# Redesigning an Antibody Interface on a C-Type Cytochrome

The target is a C-type cytochrome from Hufsiella ginkgonis, possibly one domain of the full protein, and the binder is an antibody Fv.

Target sequence: MTAVYSSCQDSSQLNYAWYYANGKQLYEQHCQNCHNADGSGLGALIPPLTDTVFMKERSGSLPCLVRDGVKGKMIVGGKPFDGEMPGNNKLADIDIAAVLTYVTNSFGNKQGIYETKRVGACVGVR

Starting antibody, heavy chain (H:) and light chain (L:): VH: QVQLQHSGGGLEQPGGSLRISCAASGFTFSIYAMSWVRQAPGKGLQWVSTISGSGRTIHYADSVRGRFTVSRDTSKNMVYLQMNSLRVEDTALYYCVKQSVQGDFWGQGTLVTVSS VL: DIQMTQSPATLSVSPGETVTLSCRASQSVKGSVAWYRHKAGQAPMILVSGGSRRASGAPARFSGSGYGTEFTLTITSLQSEDFAVYYCLQDDDFPFTFGQGTKVEVK

Predicted structure:
């Protein structure tokens, strides 16, 4: 009888783990001070990242929000928010992909790897 | 490191006007909403107003709407509360407040007294 | 407007006791409740935000719980500086509203 050996991890699982771990570090450095460790934000003052509908519907524009920041009013979870979110224009596209992988998989969403090509394709709204 | 330094309090007559100020330091002023909270003698805390980081969105308690105006000057890191048509019931210790997910920070307060 | 109702209005206790203060919202505020201790002559000090997150710098003896409409603050092993007035605040929706306060006083 031939023994069955477990193979190495799937390369997509290793890619995901790399994006997620680096994304968590970037989130802690650039986002957590306002959005909190659990993504809950702050009441009516800072929007939550836990609104899964918003995060899914706006998935394509998330890189623009991270890179360029937010200066306009937006509706999250049915509530208006009109604070300024600073941009992160010194983050490389791969870093934005990593932080978005973390954000879109940690707070009630599970969207998988946020592909770096999606970051480069984003047309920003300032 | 966060500091909120009050100025501008004092005594006024009913119907008069007064501006109180709050100087902020130790944080990125322009991205945080700022609130005014007051406490009348012998009473509890009452929220007065909140101004968004951008200054574009402002909310007031019903008791002060139309009489008080909150504003901010990002170049000077200042929050202002212009109080017009003052009433005796506006007598209170006024606090400016920075709210954050780590907790909020309160200034020491400035006393506004409205009496004849 | 969302009404925040605190109970009890006054609590007479001895140092070292464990106490629980209550705050009820007139409609769901989700987790958006903060708790403050206000000692005479000082600015209010935040103890808890988001219903249950102990604020930076708040002593470990303070813990918050609740979601929706019912919230509690628990103070274990009451210290001399804890004889003060306690307020809850909802910041889920404007206008932001405080409870009327609970006075904790020495027996």
């Amino acid at each position: 009888m031939t023994a069955v050996y477990s193979s190495c991890q799937d390369s997509s699982q290793l890619n995901y783990a790399w994006y997620y771990a680096n994304g968590k570090q970037l989130y802690e450095q650039h986002c957590q001070n306002c959005h909190n460790a659990d993504g809950s934000g702050l009441g009516a003052l800072i929007p939550p990242l836990t609104d899964t509908v918003f995060m899914k519907e706006r998935s394509g524009s998330l890189p623009c929000l991270v890179r360029d920041g937010v200066k306009g009013k937006m509706i999250v979870g049915g509530k208006p928010f009109d604070g300024e979110m600073p941009g992160n224009n010194k983050l490389a596209d791969i870093d934005i992909a990593a932080v978005l992988t973390y954000v879109t998989n940690s707070f009630g969403n599970k969207q998988g790897i946020y592909e770096t090509k999606r970051v480069g394709a984003c047309v920003g709204v300032r | 490191q966060v500091q909120l330094q009050h100025s501008g309090g004092g005594l006024e007559q009913p119907g008069g006007s007064l501006r109180i100020s709050c100087a902020a330091s130790g944080f990125t002023f322009s991205i945080y909403a700022m609130s005014w909270v007051r406490q009348a003698p012998g009473k509890g805390l009452q929220w007065v107003s909140t101004i968004s980081g951008s200054g574009r969105t402002i909310h007031y308690a019903d008791s002060v709407r139309g009489r008080f105006t909150v504003s901010r000057d990002t170049s000077k890191n200042m929050v202002y509360l212009q109080m017009n048509s003052l009433r005796v019931e506006d007598t209170a210790l006024y606090y400016c407040v920075k709210q954050s997910v780590q907790g909020d920070f309160w200034g020491q307060g400035t006393l506004v007294t409205v009496s004849s | 407007d969302i009404q925040m109702t605190q109970s009890p209005a006054t609590l007479s206790v001895s140092p070292g006791e464990t106490v629980t203060l209550s705050c009820r919202a007139s409609q769901s505020v989700k987790g958006s409740v903060a708790w403050y201790r206000h000692k005479a002559g000082q600015a209010p000090m935040i103890l808890v935000s988001g219903g249950s997150r102990r604020a930076s710098g708040a002593p470990a003896r303070f813990s918050g719980s609740g979601y929706g409409t019912e919230f509690t603050l628990t103070i274990t092993s009451l210290q001399s500086e804890d004889f003060a007035v306690y307020y809850c605040l909802q910041d889920d929706d404007f206008p932001f509203t405080f409870g009327q306060g609970t006075k904790v006083e020495v027996k």

Every structure here was computed, and every reported effect on binding likewise comes from a calculated judgment of the interface, not from an experiment. Residues are numbered sequentially along each chain; antibody residues carry the prefix H: or L:, and target residues carry none.

## CDR-H3 and the target's Asn33 region

Trial 1 combined three mutations in the starting design, the first reference: H:Tyr32 to Met in CDR-H1, and H:Val101 to His and H:Gln102 to His in CDR-H3. My reading of the set was a probable loss in predicted affinity. In the reference, H:Gln102 packed on the target's Asn33 and hydrogen-bonded to both its side chain and its backbone, while H:Val101 packed on Cys34 and Asn36. The new H:His101 reached further, packing on Asn33, Cys34 and Asn36 and hydrogen-bonding to Asn36 and to the backbones of Gln32 and Asn33. H:His102, however, kept only a slight contact with Asn33, and H:Met32 had no steady contact. Losing the glutamine's hydrogen bonds may have outweighed the gains, though the three mutations were not separated. The reference stayed as it was.

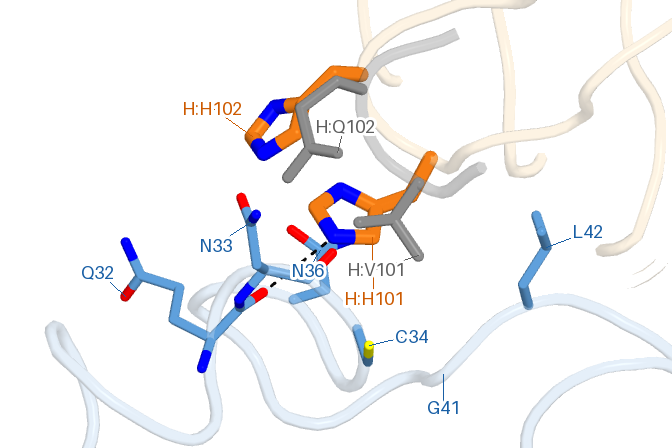
H:Val101 to His and H:Gln102 to His beside target residues Gln32, Asn33, Cys34, Asn36, Gly41 and Leu42, with the old side chains in gray, the new ones in orange and the target in blue. Only one of the repeated predictions is pictured each time, with dashes for its possible hydrogen bonds; some don't hold up in repeat predictions, and the text doesn't count them.

## CDR-H2 and CDR-L3 around Leu42 to Ala44

Trial 2 paired H:Ser52 to Leu in CDR-H2 with L:Asp91 to Tyr in CDR-L3. It seemed that the pair, placed in the reference, was favorable to predicted binding. H:Ser52 had made no steady contact, whereas H:Leu52 packed on the target's Asp82. L:Asp91 had offered only a backbone-to-backbone hydrogen bond with Ala44; L:Tyr91 kept that bond and added packing on Leu42 and Gly43. A larger, less polar surface at both positions probably helped, although their shares cannot be divided. Both mutations were carried into the new reference.

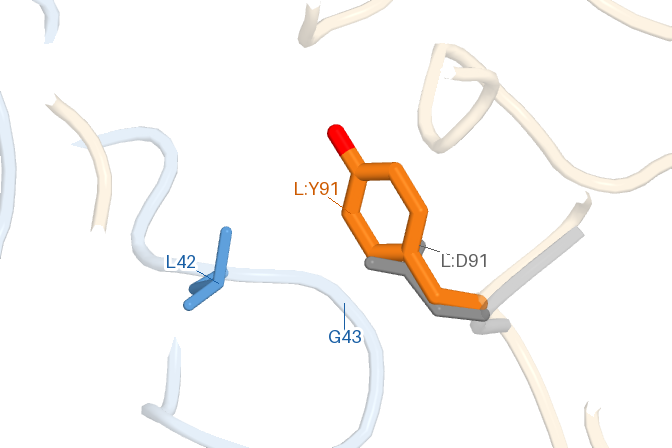
L:Asp91 to Tyr beside target residues Leu42 and Gly43.

Trial 3 tested H:Ala33 to Ser in CDR-H1 and H:Ser100 to Lys in CDR-H3. In this model, the two mutations appeared to leave the binder about as good as before at binding the target. H:Ser33 packed on the target's Leu45 just as H:Ala33 had, and residue H:100 made only a slight contact with Leu42 whether serine or lysine. H:Ser54, itself unchanged, gained packing and a backbone-to-backbone hydrogen bond with Asp82, with no clear benefit. The near-identical contacts at the mutated positions fit the flat result. Neither mutation was kept.

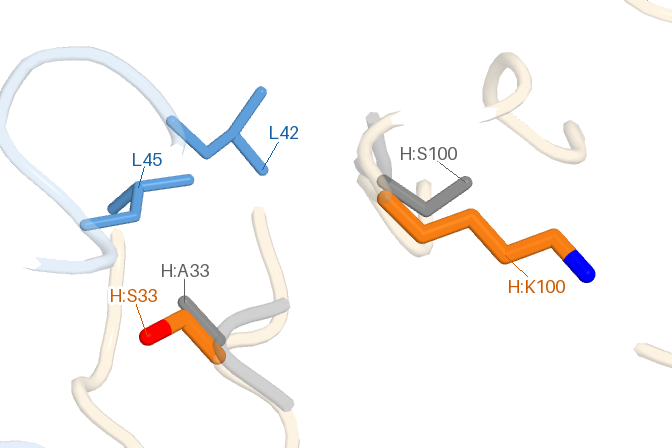
H:Ala33 to Ser and H:Ser100 to Lys beside target residues Leu42 and Leu45.

## The light chain's outer loops

Trial 4 changed L:Ser32 to Leu in CDR-L1 and L:Arg53 to Lys in CDR-L2. The double change seemed to hurt predicted binding. L:Leu32 packed on the target's Gly43, where L:Ser32 had made only a slight contact. L:Arg53 had formed a salt bridge with Asp38; L:Lys53, though also positively charged, lost it and came only slightly into contact with Asn36. That lost pairing may account for the decline, but the leucine could also have contributed. The reference was unchanged.

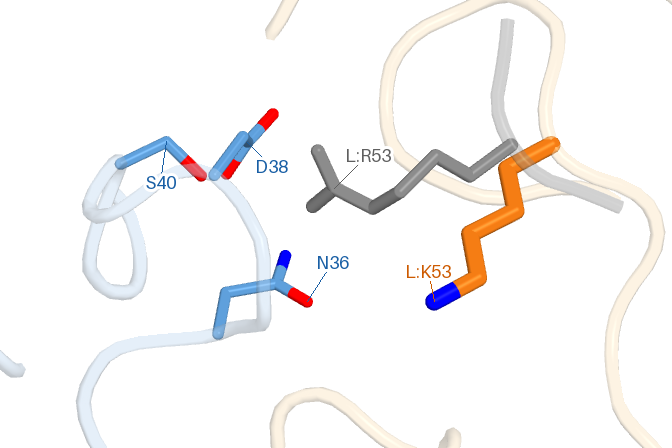
L:Arg53 to Lys beside target residues Asn36, Asp38 and Ser40.

## Aromatic side chains at H:52 and L:92

Trial 5 introduced H:Leu52 to Tyr in CDR-H2 and L:Asp92 to Trp in CDR-L3. Predicted binding of the target by this binder improved. H:Leu52 had packed on the target's Asp82; H:Tyr52 packed instead on Leu45, Gly83 and Glu84, and its side chain hydrogen-bonded to the backbone of Leu45. L:Asp92 had held Lys79 through a salt bridge and a backbone hydrogen bond. L:Trp92 gave up the salt bridge but kept the backbone bond, packed on Lys79 and gained a backbone-to-backbone bond with Ala44. The broader contact of two large aromatic residues probably repaid the lost charge pairing. Both mutations joined the reference.

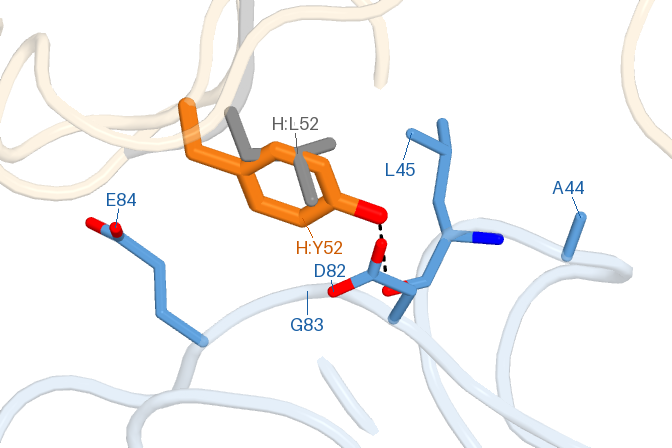
H:Leu52 to Tyr beside target residues Ala44, Leu45, Asp82, Gly83 and Glu84, with the old binder laid onto the new pose.

Trial 6 combined H:Val101 to Ala in CDR-H3 with L:Arg53 to Leu in CDR-L2. My reading was that there was probably no real difference in predicted affinity. H:Val101 had packed on the target's Asn33, Cys34, Asn36 and Leu42. The smaller H:Ala101 kept Cys34 and Asn36 and gained a backbone-to-backbone hydrogen bond with Asn33. Nearby, H:Tyr32 and H:Ser100 gained hydrogen bonds to Asn33, while H:Gln102 lost one. L:Arg53 no longer held its salt bridge in this reference, so L:Leu53 replaced only slight contacts. Gains and losses probably offset one another. The reference was retained.

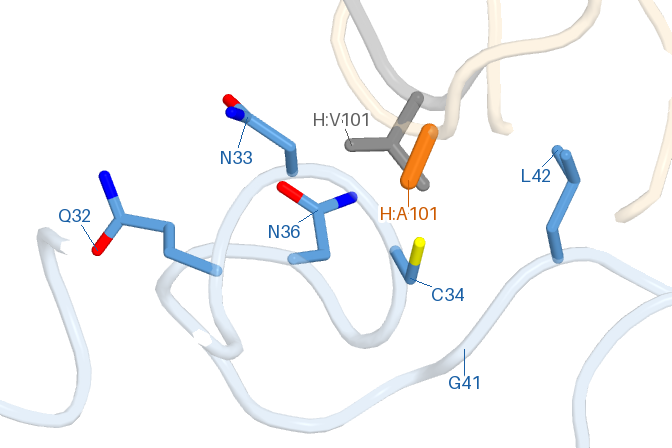
H:Val101 to Ala beside target residues Gln32, Asn33, Cys34, Asn36, Gly41 and Leu42.

## The CDR-H2 tip against Glu84 and Pro86

Trial 7 brought together H:Gly53 to Pro and H:Ser54 to Leu in CDR-H2 and L:Phe94 to Tyr in CDR-L3. It seemed that these mutations, placed in the reference, were favorable to predicted binding. H:Gly53 had only grazed the target's Glu84, whereas H:Pro53 packed on Pro86. H:Leu54 lost the serine side chain's hydrogen bond to Glu84, but kept the backbone bond and packed on the same residue. L:Tyr94 packed on Ala44 as L:Phe94 had. The added nonpolar surface at the tip of CDR-H2 is a plausible source of the gain, though no single mutation can claim it. All three were carried forward.

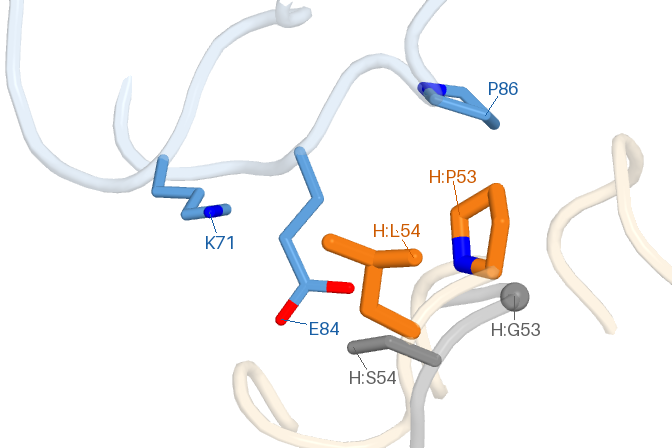
H:Ser54 to Leu and H:Gly53 to Pro beside target residues Lys71, Glu84 and Pro86.

## H:Tyr52 and its neighbors revisited

Trial 8 changed H:Tyr52 to Ser, L:Tyr91 to Asp and L:Tyr94 to Phe. In this model, the triple mutant appeared to be far worse at binding the target. H:Ser52 still packed on and hydrogen-bonded to the target's Glu84, but lost the tyrosine's packing on Leu45 and Gly83. L:Asp91 kept its backbone pairing with Ala44 but gave up the packing on Leu42 and Gly43. L:Phe94 packed on Ala44 and also on Leu45. Removing two aromatic side chains that covered the target probably drove much of the loss, even though H:Arg56 gained a salt bridge with Glu84. None of the mutations was kept.

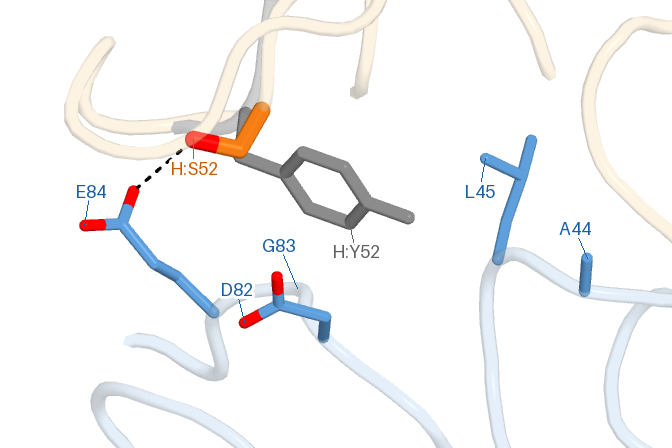
H:Tyr52 to Ser beside target residues Ala44, Leu45, Asp82, Gly83 and Glu84.

Trial 9 put H:Leu54 to Asn in CDR-H2, H:Val101 to Thr in CDR-H3 and L:Ser32 to Arg in CDR-L1. The combined change seemed to hurt predicted binding badly. In the reference, H:Leu54 packed on the target's Glu84 and made a backbone hydrogen bond to it, H:Val101 packed on Asn33, Cys34, Asn36 and Leu42, and L:Ser32 made only a slight contact with Gly43. The model could not place the mutant dependably, so its new contacts are unknown and cannot explain the drop. The reference held.

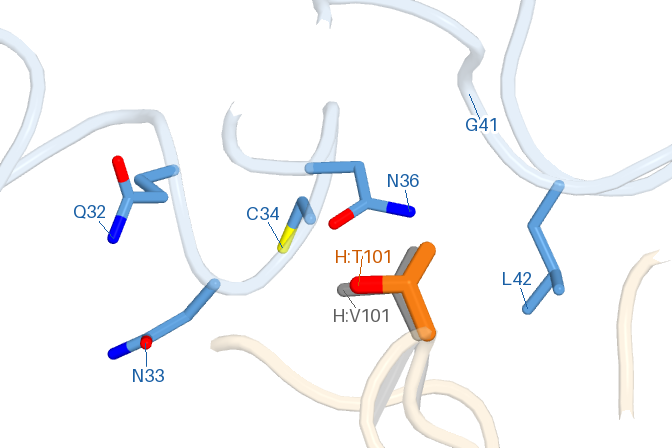
H:Val101 to Thr beside target residues Gln32, Asn33, Cys34, Asn36, Gly41 and Leu42, with the variant laid onto the earlier design's pose.

Trial 10 combined H:Tyr52 to Ser, L:Trp92 to Asp and L:Tyr94 to Phe. Predicted binding deteriorated sharply. H:Ser52 kept only a hydrogen bond to the target's Glu84 in place of the tyrosine's wider packing. L:Asp92 restored the salt bridge with Lys79 and retained the backbone bond, but lost the tryptophan's packing there. As in Trial 8, L:Phe94 packed on both Ala44 and Leu45. The smaller aromatic surface at H:52 and L:92 probably cost more than the salt bridge returned. The reference was unchanged.

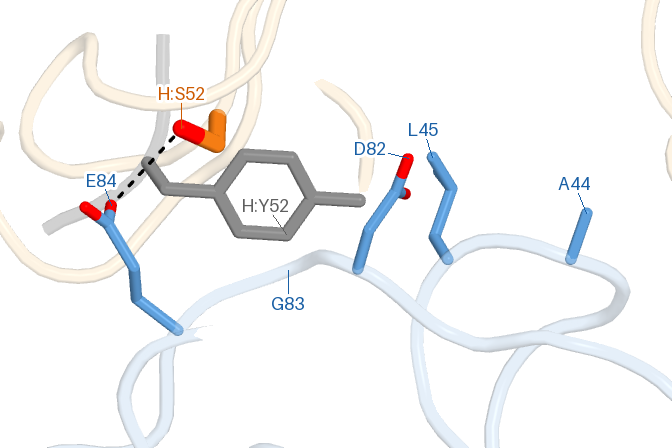
H:Tyr52 to Ser beside target residues Ala44, Leu45, Asp82, Gly83 and Glu84.

Trial 11 tested H:Leu54 to Asn with L:Trp92 to His. My reading was a probable loss in predicted affinity. H:Asn54 still packed on the target's Glu84 but lost its backbone hydrogen bond. L:His92 kept both the packing on Lys79 and the backbone bond to it. Around them, H:Pro53 lost its packing on Pro86, while H:Arg56 gained a salt bridge with Glu84. The more polar asparagine may have suited this spot less well than leucine, but the smaller ring at L:92 may also have mattered. Neither mutation was adopted.

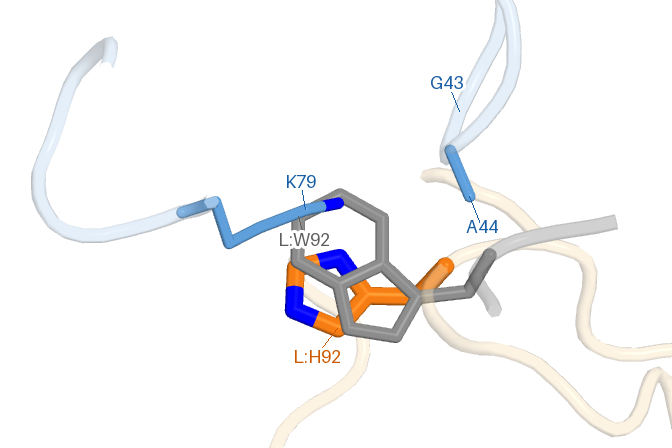
L:Trp92 to His beside target residues Gly43, Ala44 and Lys79.

## CDR-H1 and CDR-H3 near Leu45

Trial 12 joined H:Ser30 to Ala and H:Tyr32 to Ser in CDR-H1 with H:Gln99 to Phe in CDR-H3. It seemed that the trio, placed in the reference, was favorable to predicted binding. The direct contacts do not explain why: H:Ala30 touched the target's Pro86 as slightly as H:Ser30 had, H:Ser32 lost a slight contact with Asn33, and H:Phe99 met Leu42 and Leu45 only lightly where H:Gln99 had packed on Leu45. Elsewhere, H:Tyr52 regained its side-chain hydrogen bond to the backbone of Leu45, and H:Gln102 gained packing on Asn33 and a hydrogen bond to its backbone. These shifts may have contributed. All three mutations entered the reference.

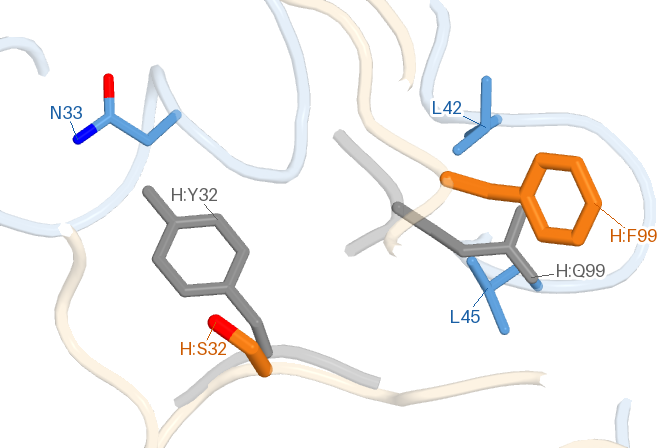
H:Gln99 to Phe and H:Tyr32 to Ser beside target residues Asn33, Leu42 and Leu45.

## H:Thr57 and the Asp82 to Glu84 stretch

Trial 13 changed H:Thr57 to Asn in CDR-H2 and L:Arg53 to Tyr in CDR-L2. In this model, the pair appeared to leave the binder far worse at binding the target. H:Thr57 had packed on the target's Asp82, Gly83 and Glu84, with side-chain and backbone hydrogen bonds to Glu84. H:Asn57 kept the backbone bond and gained hydrogen bonds to Asp82, but lost the side-chain bond to Glu84 and the packing on Gly83. L:Tyr53 made only a slight contact with Asp38, much as L:Arg53 had with Asn36. These modest differences do not account for so large a drop. The reference stayed in place.

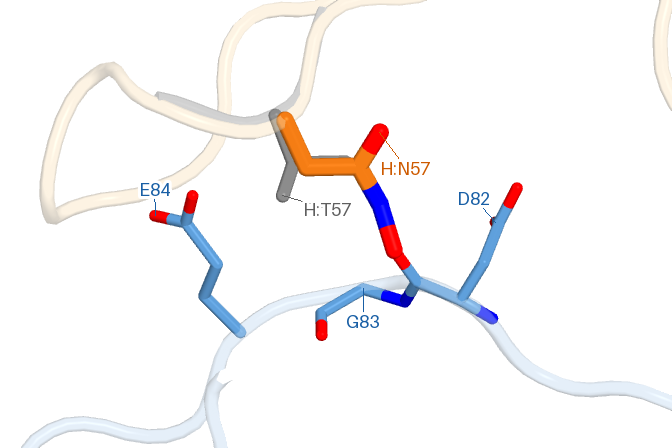
H:Thr57 to Asn beside target residues Asp82, Gly83 and Glu84.

## H:Pro53 and L:Trp92 together

Trial 14 paired H:Pro53 to Gly with L:Trp92 to Asp. The double change seemed to hurt predicted binding. H:Gly53 lost the proline's packing on the target's Pro86, though it gained a backbone hydrogen bond to Glu84. L:Asp92 regained a salt bridge with Lys79 but lost the tryptophan's packing there and its backbone pairing with Ala44; neighboring L:Asp93 lost its own salt bridge with Lys79. Lost nonpolar and aromatic contact probably outweighed the new charge pairing. Neither mutation was kept.

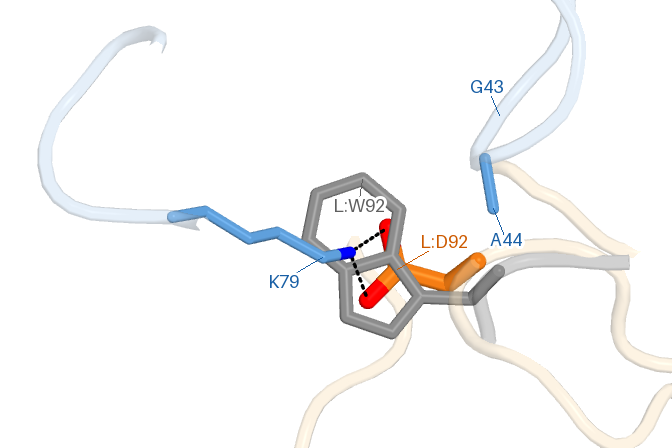
L:Trp92 to Asp beside target residues Gly43, Ala44 and Lys79.

## The final design

The reference after Trial 12 remained the overall best, and was predicted to bind far better than the starting antibody. It carried H:Ser30 to Ala, H:Tyr32 to Ser, H:Ser52 to Tyr, H:Gly53 to Pro, H:Ser54 to Leu, H:Gln99 to Phe, L:Asp91 to Tyr, L:Asp92 to Trp and L:Phe94 to Tyr.

Final antibody, heavy and light chains: VH: QVQLQHSGGGLEQPGGSLRISCAASGFTFAISAMSWVRQAPGKGLQWVSTIYPLGRTIHYADSVRGRFTVSRDTSKNMVYLQMNSLRVEDTALYYCVKFSVQGDFWGQGTLVTVSS VL: DIQMTQSPATLSVSPGETVTLSCRASQSVKGSVAWYRHKAGQAPMILVSGGSRRASGAPARFSGSGYGTEFTLTITSLQSEDFAVYYCLQYWDYPFTFGQGTKVEVK

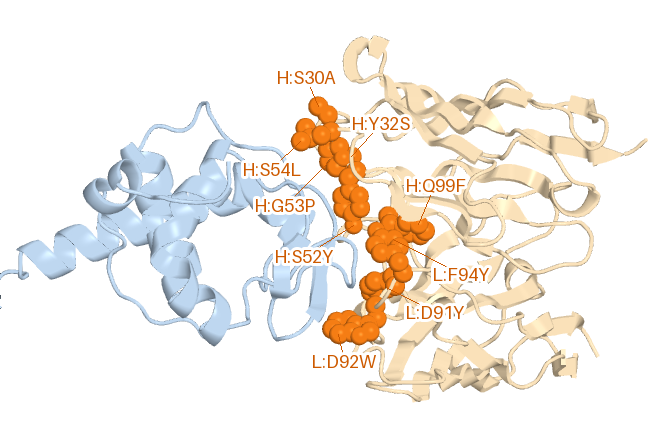
The whole final complex, with the target in pale blue, the binder in pale orange and the side chains that differ from the start as orange spheres.

## What this target wants from a binder

The predictions favored broad aromatic side chains at H:52, L:91 and L:92, where they covered Leu45, Gly83 and Glu84, then Leu42 and Gly43, then Lys79. Serine at H:52 accompanied both large losses in which it was tried. Aspartate at L:92 could pair with Lys79, yet both returns to it were predicted to be worse, always alongside other mutations. L:Asp93 offered that charge pairing from the next position.

At the tip of CDR-H2, the predictions favored compact nonpolar residues: proline at H:53 against Pro86 and leucine at H:54 against Glu84. Asparagine at H:54 appeared only in losing combinations. H:Thr57 and H:Gln102 are best left alone, since their replacements also came only with losses, though never tested singly. At H:101, valine and alanine looked interchangeable in a paired test, so a small nonpolar residue seems sufficient.

The light chain's outer positions gave less certain guidance. At L:53, lysine and tyrosine accompanied losses while leucine was neutral, and at L:32 neither leucine nor arginine came with a gain. The main thing to avoid is trading packed surface for an isolated polar or charged contact: new hydrogen bonds and salt bridges often appeared in designs predicted to be worse.